# Side-chain changes in a nanobody modelled against a bacterial acyltransferase

Target, an acyltransferase (possibly a single domain of it) from a Gammaproteobacteria bacterium: MQSLEGLKLGVDAERVLVGSSAENRAAALALVSQGKRFLHIYSRDLDHAIYDNPPFVEAVRKLALYSRYSQIRILVRNSEKIVSRGHGLVALAQQLSSFIQIRKPAPDHDGYNEAFLVVDKMGVLHRKLSDRYEGEVSFHAPEQAAVLVKFFDEVWELSEPDPQLRRLHI

Starting binder, a nanobody of 117 residues: QVQLQESGGGLVQPGGSLRLSCAASGSSVSDNDVGWYRQAPGKQREPVAISDVDGELSYAEPVKGRFTISRDNAQNKVYLQMNSLKPEDTAVYYCWLRDMETFEDSWGQGTQVTVSS

The site consisted mostly of target loop residues: Gly6, Lys8, Gly10, Val11, Lys36, Arg37, Ser67, Tyr69, Asp120, Lys121 and His140. The target also contributed Tyr66 from a helix and Phe38 and Met122 from strands. All structures and effects described here came from computation, and none was measured in an experiment.

Residues are numbered sequentially along each chain, not by an antibody scheme. Each design was compared with the working design, meaning the best one up to that point. At first this was the starting nanobody, which could not be placed reliably on the target.

1. Glutamate in place of Phe103, in the binder's CDR3, was predicted to impair binding. The change exchanged an aromatic ring for a negatively charged side chain. Neither version had a dependable position on the target, so contacts could not explain the difference. The starting nanobody remained the working design.

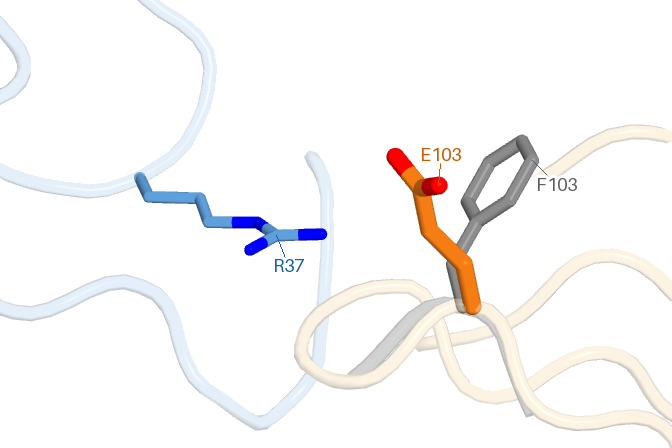
Glutamate in place of Phe103 near target Arg37, with the old binder laid onto the new pose; in the close-ups the old side chain is gray, the new one orange and target residues blue. In every panel, a dashed line is a polar contact in that particular model; a bond that most other predictions lack is treated as absent in the text.

2. With asparagine in place of Ile50, in CDR2, the nanobody was predicted to bind worse. A polar amide replaced a branched hydrocarbon, which may have removed useful nonpolar surface, but the binding mode stayed unresolved. Isoleucine was retained.

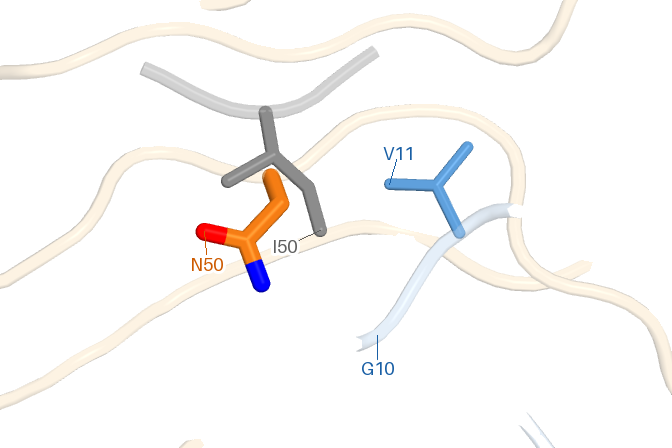
Asparagine in place of Ile50, with target Gly10 and Val11.

3. Histidine in place of Ser58, also in CDR2, was predicted to be damaging. The new side chain was considerably larger and still polar. With no trustworthy model of either complex, the loss could not be traced to a contact, and the change was dropped.

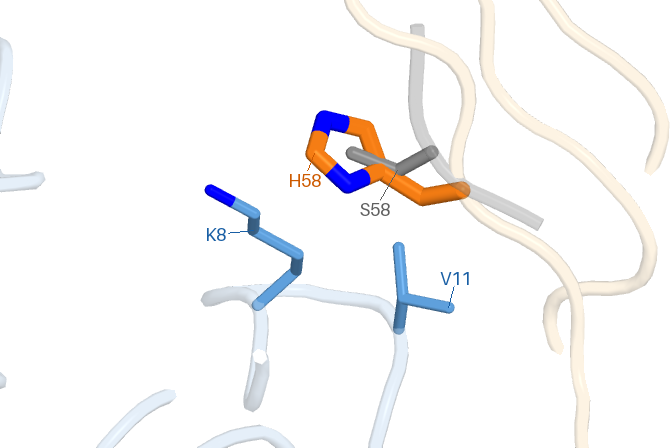
Histidine in place of Ser58, with target Lys8 and Val11.

4. The design with phenylalanine in place of Glu101, in CDR3, was predicted to bind worse. Trading a negative charge for a bulky ring left the nanobody's placement uncertain, and the cause of the decline was unclear. The working design was unchanged.

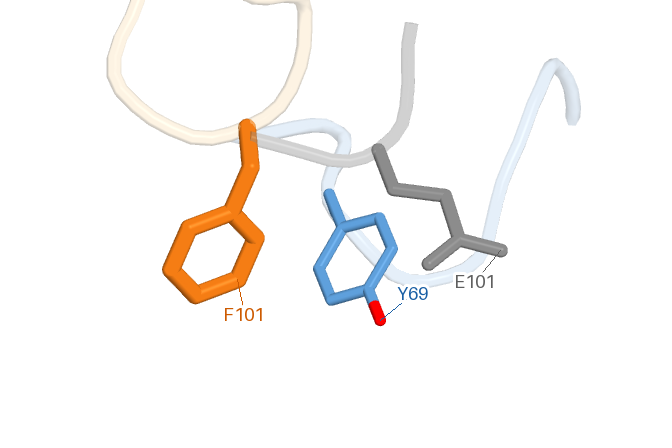
Phenylalanine in place of Glu101, with target Tyr69.

5. Alanine in place of Ser58 was predicted to improve binding greatly. The nanobody now adopted a well-defined position, with Ala58 resting against target Lys8. Alanine is serine without its hydroxyl, and its methyl group can lie along the hydrocarbon part of a lysine side chain with no need for a hydrogen-bond partner. Taken with the histidine result, this suggested a preference for a small, nonpolar residue. This became the working design.

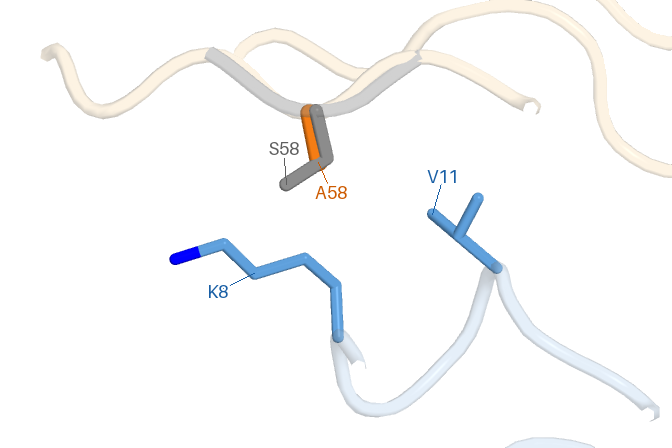
Alanine in place of Ser58, with target Lys8 and Val11.

6. Tryptophan in place of Asp52, in CDR2, was predicted to be highly damaging. Asp52 had lain against target Lys36 and formed a salt bridge with it, whereas the variant could no longer be positioned with confidence. Tryptophan both removed the complementary charge and added much bulk, and either could have been responsible. Aspartate was kept.

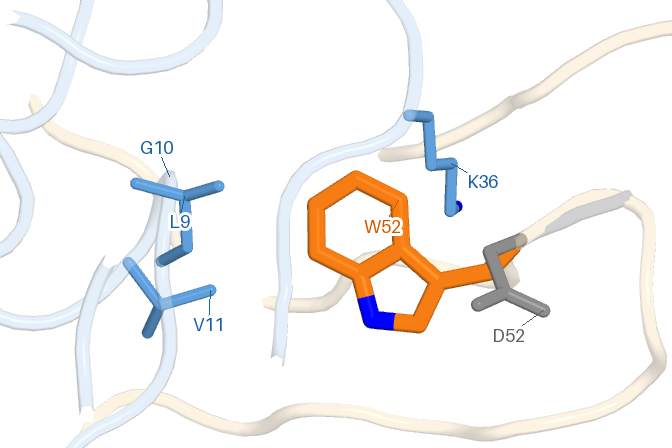
Tryptophan in place of Asp52, laid onto the earlier design's pose, with target Leu9, Gly10, Val11 and Lys36.

7. Asparagine in place of Asp33 (CDR1), aspartate in place of Tyr59 (CDR2) and histidine in place of Phe103 (CDR3) were together predicted to impair binding severely. In the working design, Asp33 made a salt bridge to target Lys36, Tyr59 only grazed target Val11, and Phe103 lay against target Arg37, Phe38 and Asp120. The variant had no clear binding mode. The lost charge at position 33 or the smaller, more polar ring at 103 might have mattered, but the three effects could not be separated. None of the changes was carried forward.

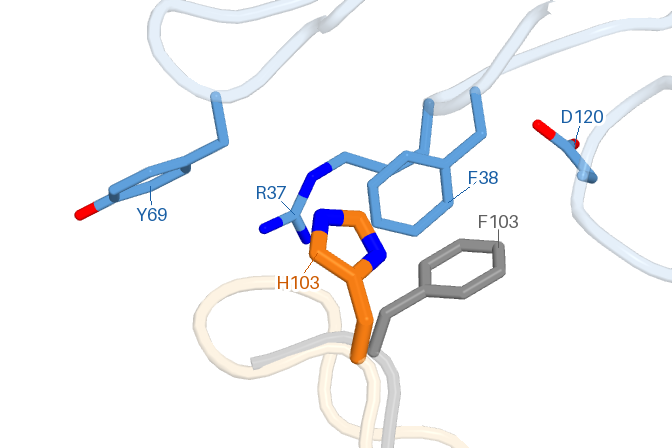
Histidine in place of Phe103, laid onto the earlier design's pose, with target Arg37, Phe38, Tyr69 and Asp120.

8. With valine in place of Ala58, the nanobody was predicted to bind much worse. Alanine had fitted against target Lys8, while the valine design had no reliable placement. Valine is also nonpolar but branches close to the backbone, so the likely problem was lack of room, which would fit the histidine result too. Ala58 stayed.

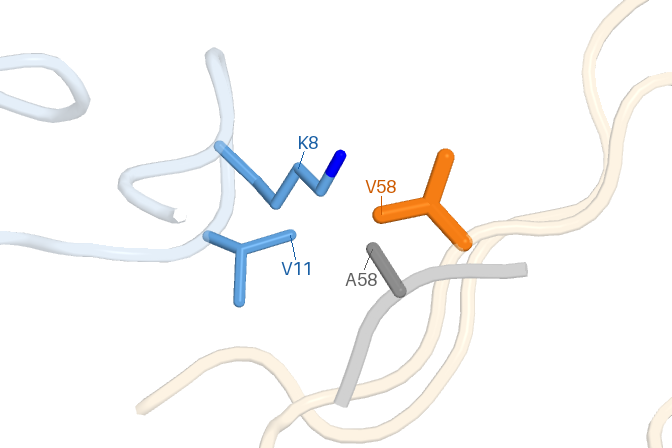
Valine in place of Ala58, with target Lys8 and Val11.

9. Tryptophan in place of Phe103 was predicted to be advantageous. The new ring met the same target residues as the old one: Arg37, Phe38 and Asp120. The gain therefore probably came from fuller coverage of that patch, since a broad indole ring suits both an arginine side chain and an aromatic neighbour. The working design now carried Ala58 and Trp103.

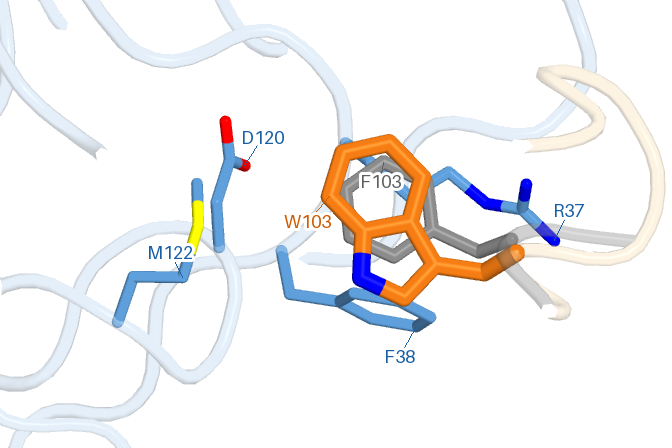
Tryptophan in place of Phe103, with target Arg37, Phe38, Asp120 and Met122.

10. The design combining serine in place of Asp33, phenylalanine in place of Met100 and valine in place of Glu101 was predicted to bind better. In CDR3, Met100 had packed only against target Lys36, whereas Phe100 also reached target Arg37, Tyr66, Ser67 and Tyr69. Val101 still leaned on target Tyr69 but lacked the hydrogen bond that glutamate had made to it. Both positions kept their backbone hydrogen bonds to target Arg37.

In CDR1, Ser33 gave up the salt bridge to target Lys36 and made no persistent contact, while the binder's Asp54 formed a new salt bridge to that lysine. Trp103 also gained a hydrogen bond to the backbone of target Asp120. The binder's Gln44 lost a hydrogen bond to target Glu143, and its Asp52 no longer packed against target Lys36, although their salt bridge remained. The wider reach of Phe100 was a plausible source of the gain, but no change was isolated. All three entered the working design.

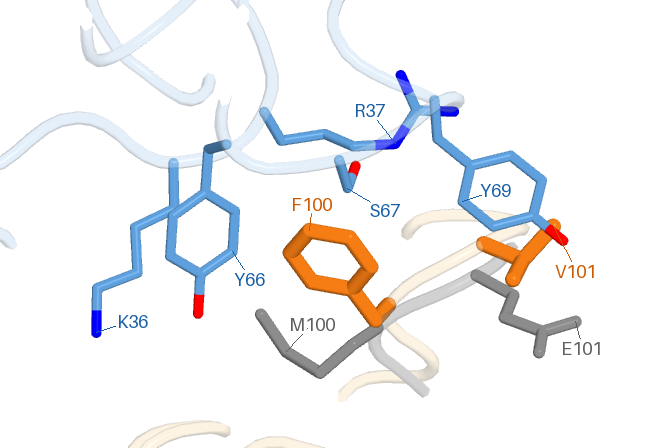
Phenylalanine in place of Met100 and valine in place of Glu101, with target Lys36, Arg37, Tyr66, Ser67 and Tyr69.

11. Phenylalanine in place of Ile50, threonine in place of Arg98 (CDR3) and tyrosine in place of Val101 were jointly predicted to be very damaging. Ile50 had been in contact with target Val11, Arg98 with target Met122, and Val101 with target Tyr69 and, through its backbone, Arg37. The variant's position on the target was uncertain. Two rings may have crowded the interface, or threonine may have been too short to replace arginine, but no single change could be blamed. The set was discarded.

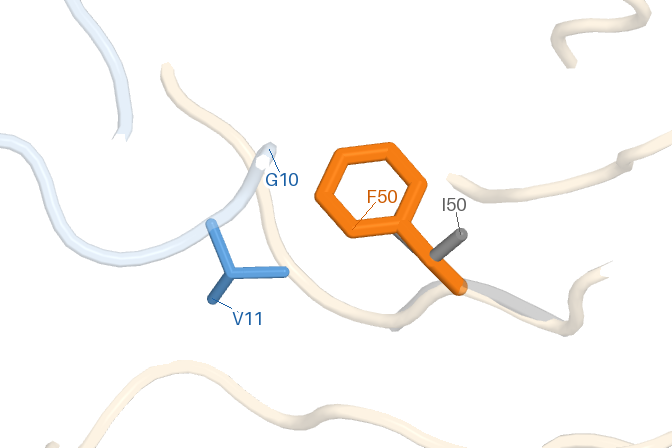
Phenylalanine in place of Ile50, laid onto the earlier design's pose, with target Gly10 and Val11.

12. Isoleucine in place of Arg98, as the only change, was predicted to impair binding sharply. Arg98 had lain against target Met122, and without it no convincing complex was modelled. A hydrophobic residue might seem well matched to methionine, but isoleucine is shorter than arginine, branched and uncharged. The position may have needed arginine's reach or its charge. Arg98 was retained.

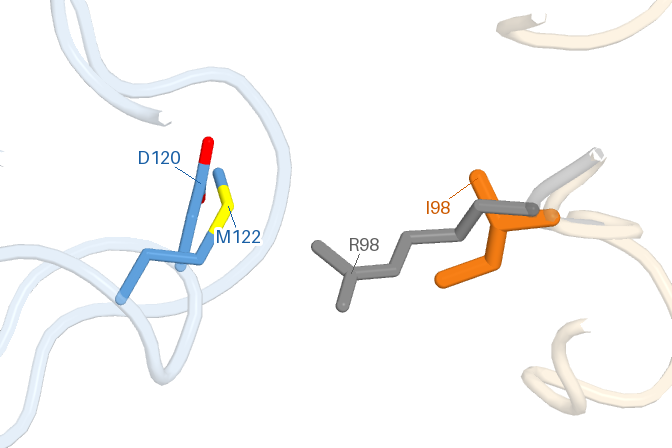
Isoleucine in place of Arg98, laid onto the earlier design's pose, with target Asp120 and Met122.

13. With phenylalanine in place of Trp103, restoring the original residue, the nanobody was predicted to bind far worse. Both rings packed against target Arg37, Phe38, Asp120 and Lys121, but only tryptophan formed the hydrogen bond to the Asp120 backbone. Phenylalanine has no ring NH to donate, which probably explained part of the loss. Ring size may also have counted, because tryptophan had been favored in design 9 before that bond appeared. Trp103 stayed.

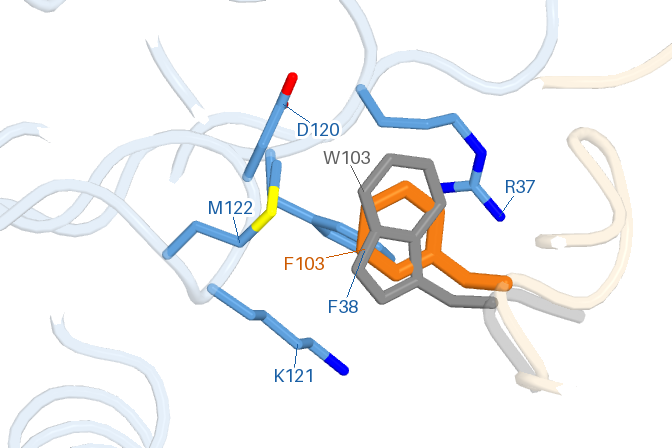
Phenylalanine in place of Trp103, with target Arg37, Phe38, Asp120, Lys121 and Met122.

14. Leucine in place of Phe100 was predicted to be strongly damaging. The backbone hydrogen bond to target Arg37 survived, but the packing against target Lys36, Arg37, Tyr66, Ser67 and Tyr69 disappeared. The binder's Asp52 regained its packing against target Lys36, which evidently did not compensate. Like methionine, leucine lacked the ring's wide contact, suggesting that this patch called for a flat aromatic surface and that hydrophobicity alone was insufficient. Phenylalanine was kept.

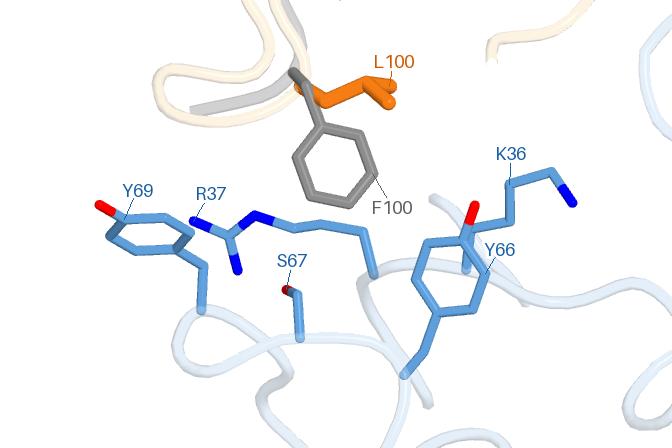
Leucine in place of Phe100, with target Lys36, Arg37, Tyr66, Ser67 and Tyr69.

15. Valine in place of Ile50 was predicted to be tolerated, leaving binding about the same. Both side chains touched target Val11, so the extra carbon of isoleucine appeared dispensable. Together with the asparagine result, this pointed to a simple nonpolar contact. As there was no clear gain, Ile50 was retained.

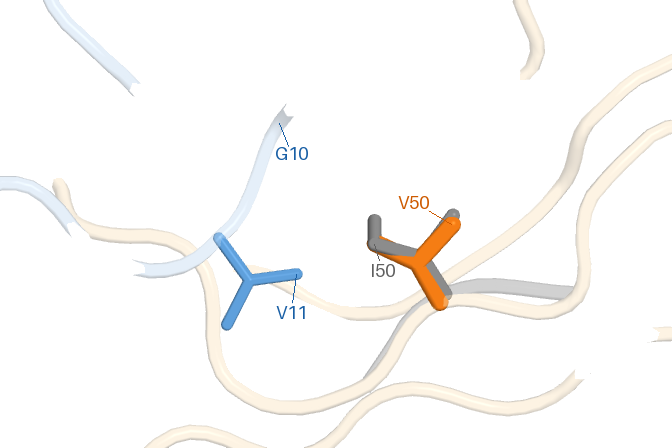
Valine in place of Ile50, with target Gly10 and Val11.

The best design overall was design 10, which differed from the start by Ser33, Ala58, Phe100, Val101 and Trp103. It had a confidently modelled interface and was predicted to bind far better than the starting nanobody.

Final sequence: QVQLQESGGGLVQPGGSLRLSCAASGSSVSDNSVGWYRQAPGKQREPVAISDVDGELAYAEPVKGRFTISRDNAQNKVYLQMNSLKPEDTAVYYCWLRDFVTWEDSWGQGTQVTVSS

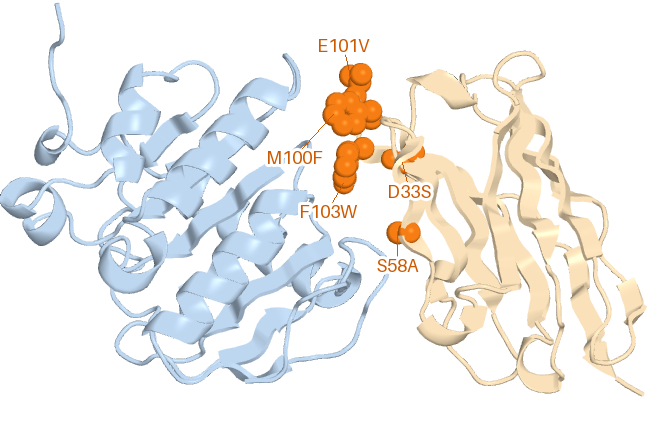
The whole final complex, with the target pale blue, the binder pale orange and the side chains that differ from the start as orange spheres.

For this target, the predictions favored two aromatic residues in the binder's CDR3. Phenylalanine at 100 covered target Lys36, Arg37, Tyr66, Ser67 and Tyr69, while tryptophan at 103 covered target Arg37, Phe38 and Lys121 and hydrogen-bonded to the Asp120 backbone. They also favored keeping Arg98 against target Met122. The backbone at 100 and 101 bonded to target Arg37, and valine at 101 packed against target Tyr69, although its own contribution was never isolated.

In CDR2, the predictions favored alanine at 58, beside target Lys8 and Val11, and isoleucine or valine at 50, against target Val11. Target Lys36 was paired with the binder's Asp52 and Asp54, and the best design did without the acid at 33. The binder's Val53 and Asp54 met target Tyr66, and its framework Pro47 met target Val11 and His140, but these three positions were not varied.

The predictions argued against a polar or larger side chain at 58, asparagine at 50, tryptophan at 52, isoleucine at 98, phenylalanine at 101, leucine at 100, and glutamate or a smaller ring at 103.